# Side chains at the interface of a minibinder and a Testis-expressed protein 13 domain

The target is the Testis-expressed protein 13 A-D N-terminal domain-containing protein from Boreoeutheria.

Target sequence: VNFNDPSCGFYQREVVDFINQKIYGNRVSSDFYVMHMNKSWYDVEKKLRDIITDPAISGTIKESCAFSTLALAVRFGKKQKQEEREKVKKLQDQLDEQKLFTNVLIGMVNRLRDVQNGEREKAQFELQQRLAVLHKVEEERDLLRNELLKVLNSQFQEKEGTKEEEKGKQTQTLGIPAYILSPTNRSRS

Starting binder: MSEEEALLEFVLAVLEFILKAFSGEIDEEALRKAEEAASRLNGSASEVMKIFYDILKEAEEED

Every structure here, and every gain, loss or lack of change in binding, is computed rather than measured.

## Contacts along helices 1 and 3

The first variant, F22T/E58D, pushes predicted binding far below that of the starting design, which serves as the reference. In the reference, binder F22 on helix 1 rests against target W41, F76 and G77, while E58 on helix 3 hydrogen-bonds to target Y11 and forms salt bridges with K78 and K81. Both replacements are shorter and may fall short of these partners, but the variant has no reliable pose in which to check.

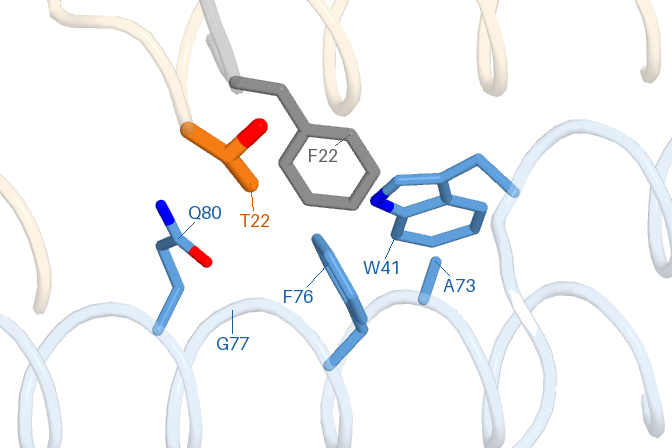
F22T near target W41, F76 and G77, with the old side chain in gray, the new one in orange and target residues in blue. Here and below, any dashes link polar atoms that lie close in one sampled model; some don't hold up in repeat predictions, and the text doesn't count them.

With L15Y/I51W, the modelled interaction is severely undermined. Binder position 15, on helix 1, trades target T69 and L70 for W41 and A73. Position 51, on helix 3, keeps target V15 and F18 and adds I19 and L70. The pose shifts and binder E4 loses its hydrogen bond to target T60, suggesting that the two rings together are too bulky.

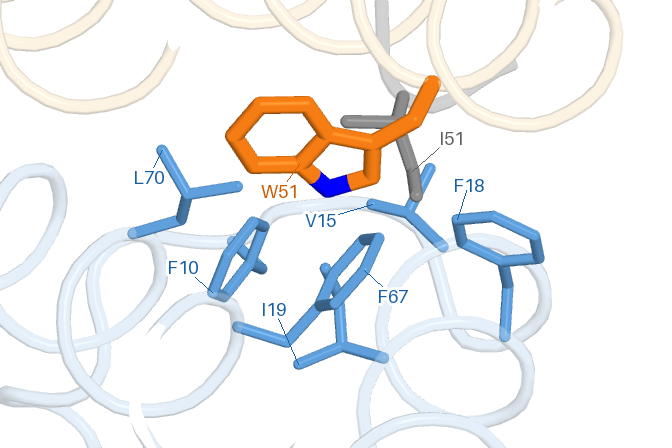
I51W among target V15, F18, I19 and L70.

The binder bearing L7I/F22L is predicted to engage the target far less tightly than the reference does. Binder L7 originally lies against target E63. Branching near the backbone at position 7 or losing the broad ring at 22 could be responsible, but no dependable pose emerges and the two effects cannot be separated.

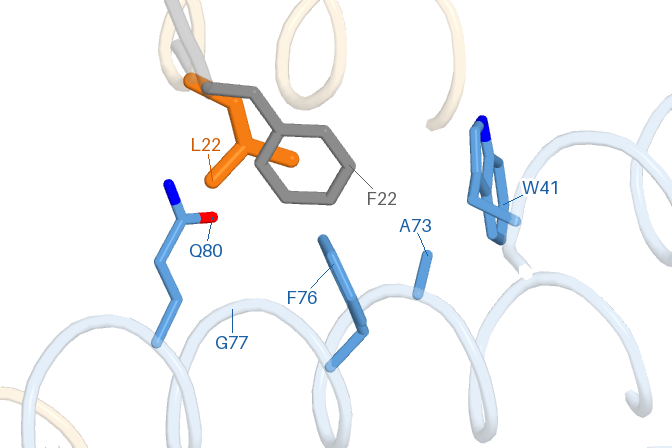
F22L, laid onto the reference pose, near target W41, F76 and G77.

On its own, E58T pushes computed binding downward. Threonine touches target G9 and hydrogen-bonds to its backbone, but gives up the bond to Y11 and the salt bridges with K78 and K81. A small polar side chain apparently offers too little in exchange, even though binder V14 and I55 now reach target L70.

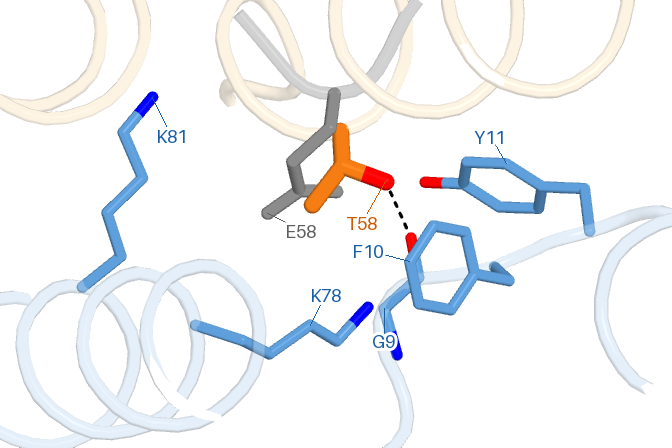
E58T beside target G9, Y11, K78 and K81.

As a result of V11A, the predicted interaction is greatly weakened. Binder V11, on helix 1, sits against target A66, F67 and L70, and alanine probably leaves this nonpolar patch underfilled. The variant cannot be placed with confidence, so that explanation rests on the reference structure.

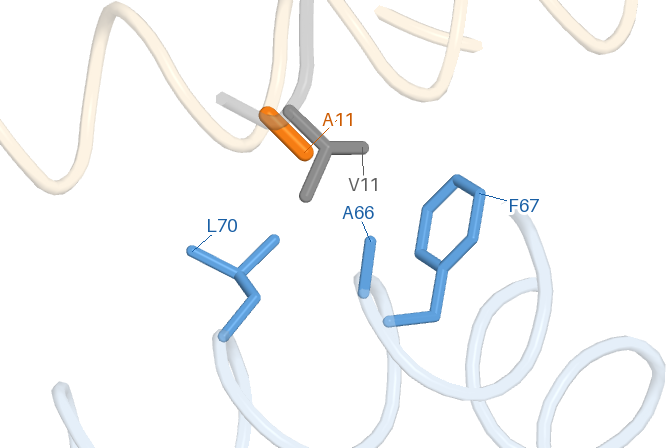
V11A, laid onto the reference pose, facing target A66, F67 and L70.

## The surface around target F18, F67 and L70

The binder carrying L7M is expected to hold the target more tightly than the reference does. Where leucine meets only target E63, the longer, flexible methionine also reaches F18 and F67, and covering these aromatic rings plausibly accounts for the gain. Elsewhere, binder V14 picks up target L70 and F22 picks up V74, while I18 leaves A73. This variant becomes the reference.

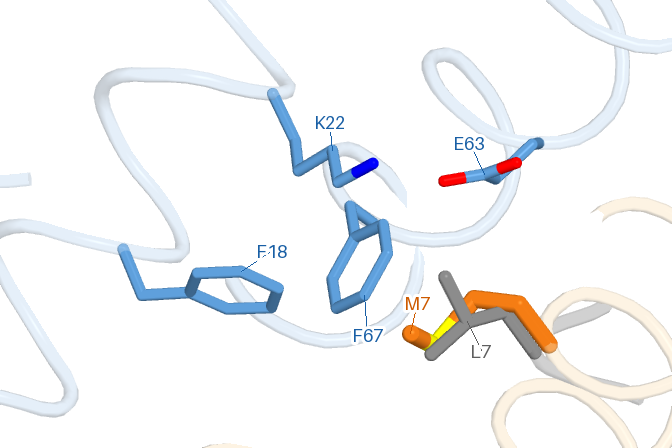
L7M with target F18, E63 and F67.

Together, L12K/K57Q drive predicted binding sharply downward. Binder L12, on helix 1, touches target I52 in the reference, whereas lysine finds no lasting partner. Glutamine at 57, on helix 3, preserves the contact with target Y11, but binder M7 loses F18. Placing a charge beside a nonpolar residue is the likelier cause, although neither substitution is tested alone.

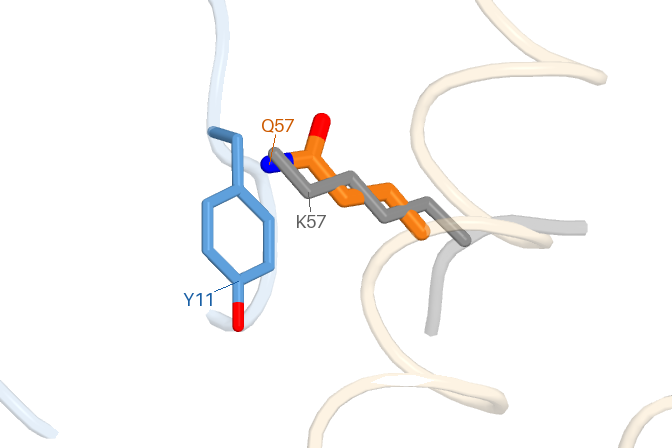
K57Q next to target Y11.

Owing to L15Y/K57A, the computed interaction is badly undermined. Alanine at 57 still touches target Y11. Binder L15 spans target W41, T69 and L70 in this reference, and tyrosine again lies on W41 and A73, away from the other two. The repeated pattern casts suspicion on tyrosine, though it appears only alongside another substitution.

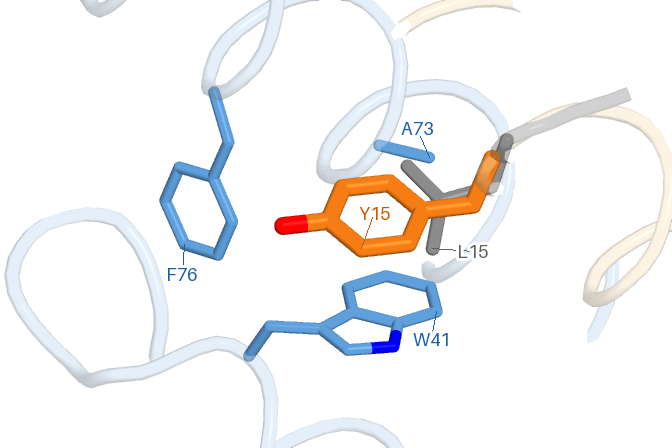
L15Y near target W41, A73 and F76, with the old binder laid onto the new pose.

The binder with L15T alone is predicted to engage the target much more loosely than the reference does. Threonine retains only target W41, and binder E4, M7 and L8 lose their contacts with target T60, F18 and K62, respectively. Since both a smaller and a larger residue abandon T69 and L70, position 15 seems to need leucine's size and nonpolar shape.

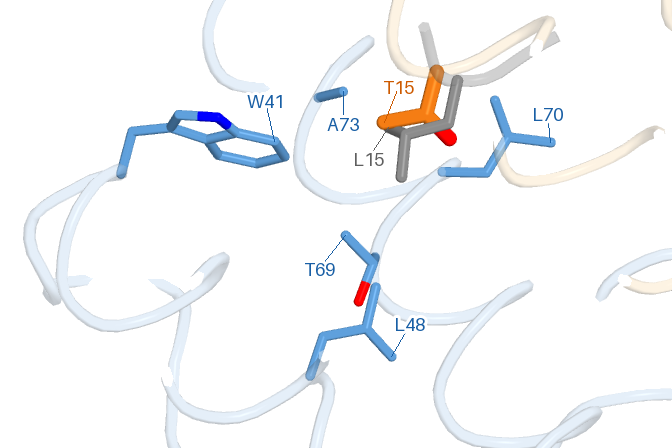
L15T facing target W41, T69 and L70.

In effect, I51L moves predicted binding neither up nor down. Binder I51 contacts target V15, F18 and F67, while leucine contacts F10, V15 and L70. Binder M7 also loses target F18, which S44 now touches. One set of nonpolar contacts appears to replace another of similar value, and the reference keeps isoleucine.

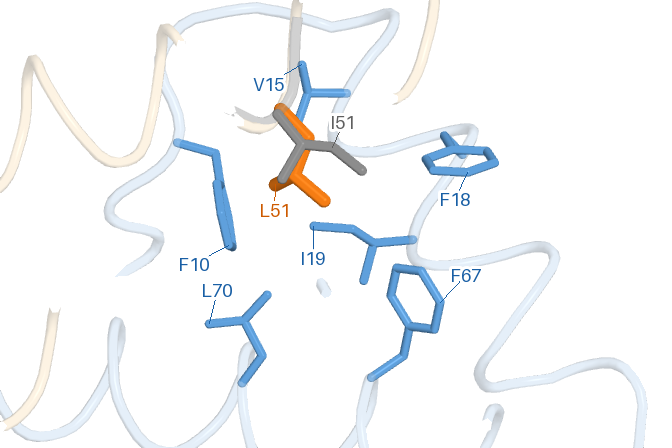
I51L among target F10, V15, F18, F67 and L70.

## The G9–Q12 loop and the flanking contacts

Through L19V/E58I, the modelled interaction is reinforced. Valine at 19, on helix 1, touches target W41 just as leucine does. Isoleucine at 58 gives up glutamate's hydrogen bonds and salt bridges and instead nestles against target G9, F10, Y11 and V74. Burying this surface may be worth more than ion pairs that compete with water, though the gain belongs to the two substitutions jointly. Both join L7M in the new reference.

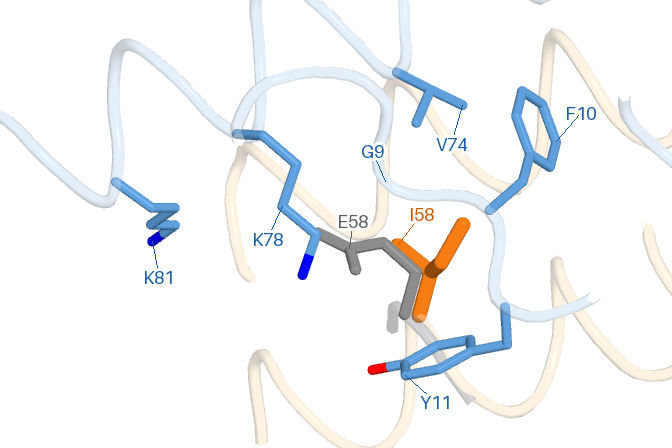
E58I with target G9, F10, Y11, V74, K78 and K81.

The binder bearing L8I is expected to engage the target about as tightly as the reference does. On helix 1, isoleucine adds target G59 and E63 to leucine's contact with K62, and binder E4 also reaches G59. These additions may matter little because they bring in no large nonpolar side chain from the target. L8 is retained.

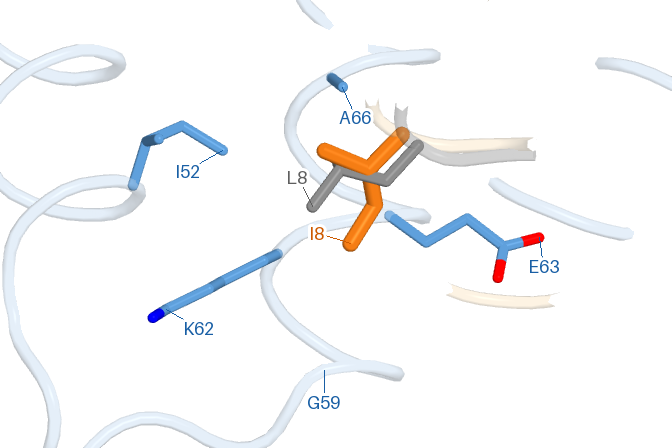
L8I beside target G59, K62 and E63.

Combined, V11A/I58S send computed binding steeply downward. Alanine at 11 keeps target A66 and F67 but loses L70, as does binder L15. Serine at 58 keeps only Y11 of isoleucine's four target partners. Nonpolar packing thus thins on both helices, and the loss agrees with the earlier result for V11A alone.

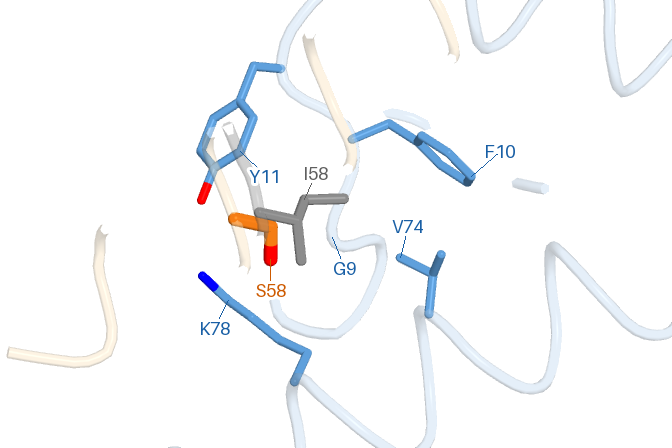
I58S near target G9, F10, Y11 and V74.

Under K50R/K57R, the predicted interaction is essentially undisturbed. Arginine at 50, on helix 3, keeps the backbone hydrogen bond to target Q12 and adds a further bond to Q12 and a salt bridge with E14. Arginine at 57 lies on target Y11 as lysine does. The extra polar contacts may only repay the cost of displacing water, and both lysines stay.

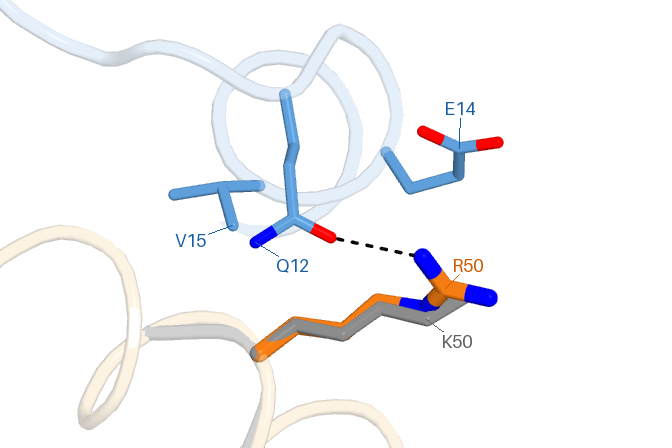
K50R with target Q12, E14 and V15.

The binder carrying only I58S is predicted to hold the target less tightly than the reference does. Serine merely grazes target Y11 and leaves G9, F10 and V74, while binder F22 loses target K81. This isolates a contribution from isoleucine and echoes the result with threonine, since neither small polar residue seems to fill the site. The milder loss than with V11A/I58S suggests that V11A adds its own penalty.

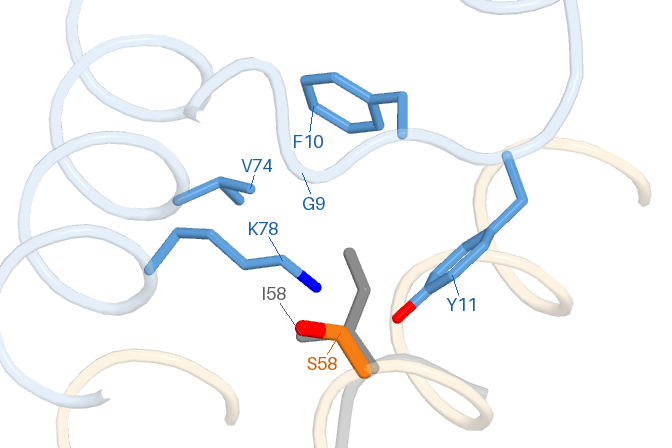
I58S facing target G9, Y11, V74 and K78.

Overall, L8I/K57R leaves predicted binding about where it is. Isoleucine at 8 again touches target G59, K62 and E63, and arginine at 57 again rests on target Y11. These conservative substitutions behave as they do in earlier variants, and neither is carried forward.

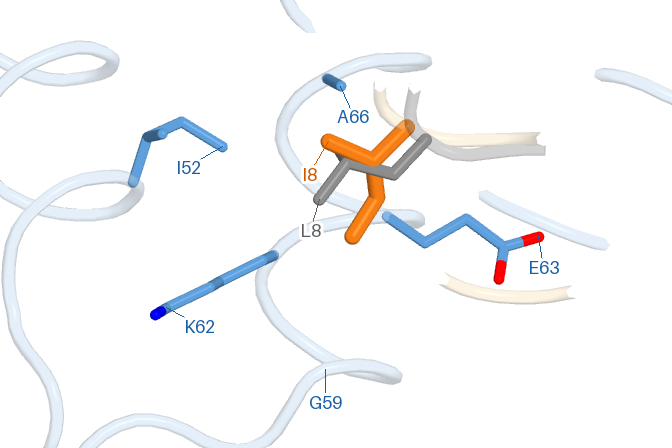
L8I near target I52, G59, K62 and E63.

With E47D, the computed interaction is practically unchanged. Aspartate, on helix 3, touches target F18 as glutamate does, although binder D54 loses its contact with target F10. Neither acid forms a salt bridge with the target, which may explain why the length of the side chain matters little. The reference keeps E47.

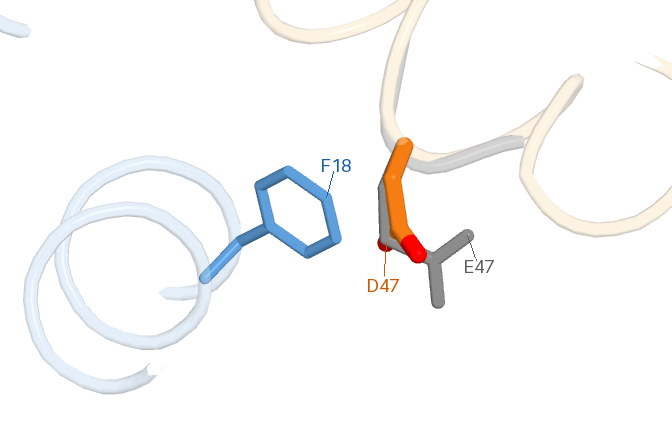
E47D beside target F18.

## What the target asks of a binder

The best design carries L7M/L19V/E58I. It has a confidently modelled interface and is predicted to bind more strongly than the starting design.

Final binder: MSEEEAMLEFVLAVLEFIVKAFSGEIDEEALRKAEEAASRLNGSASEVMKIFYDILKIAEEED

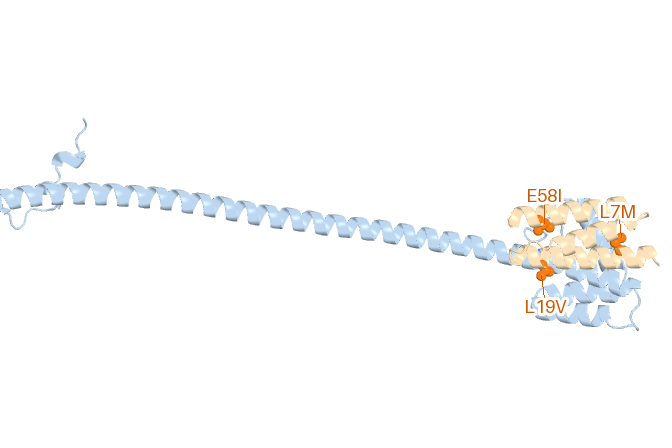
The whole final complex, with the target in pale blue, the binder in pale orange and the side chains that differ from the start as orange spheres.

The predictions favor closely fitted nonpolar side chains along helix 1. Binder position 7 does best with a methionine that reaches target F18 and F67, position 11 with valine against A66, F67 and L70, and position 15 with leucine against T69 and L70. Binder L12, on target I52, and F22, on V74, G77 and K81, also appear worth keeping, although they are changed only in paired substitutions.

On helix 3, the predictions favor isoleucine at 58 against target G9, F10, Y11 and V74, and either isoleucine or leucine at 51 beside V15. Binder D54 hydrogen-bonds to the backbone of target Y11 and Q12, and E61 bonds to Y11 and pairs with K78, but neither is varied, so their importance is untested. Conservative changes at binder positions 8, 47, 50 and 57 are tolerated with no predicted gain, even where they add contacts.

The predictions argue against alanine at 11, threonine at 15, and serine or threonine at 58. With less certainty, because the evidence comes from pairs, they also disfavor a charge at 12, a smaller residue at 22, and bulky rings at 15 and 51.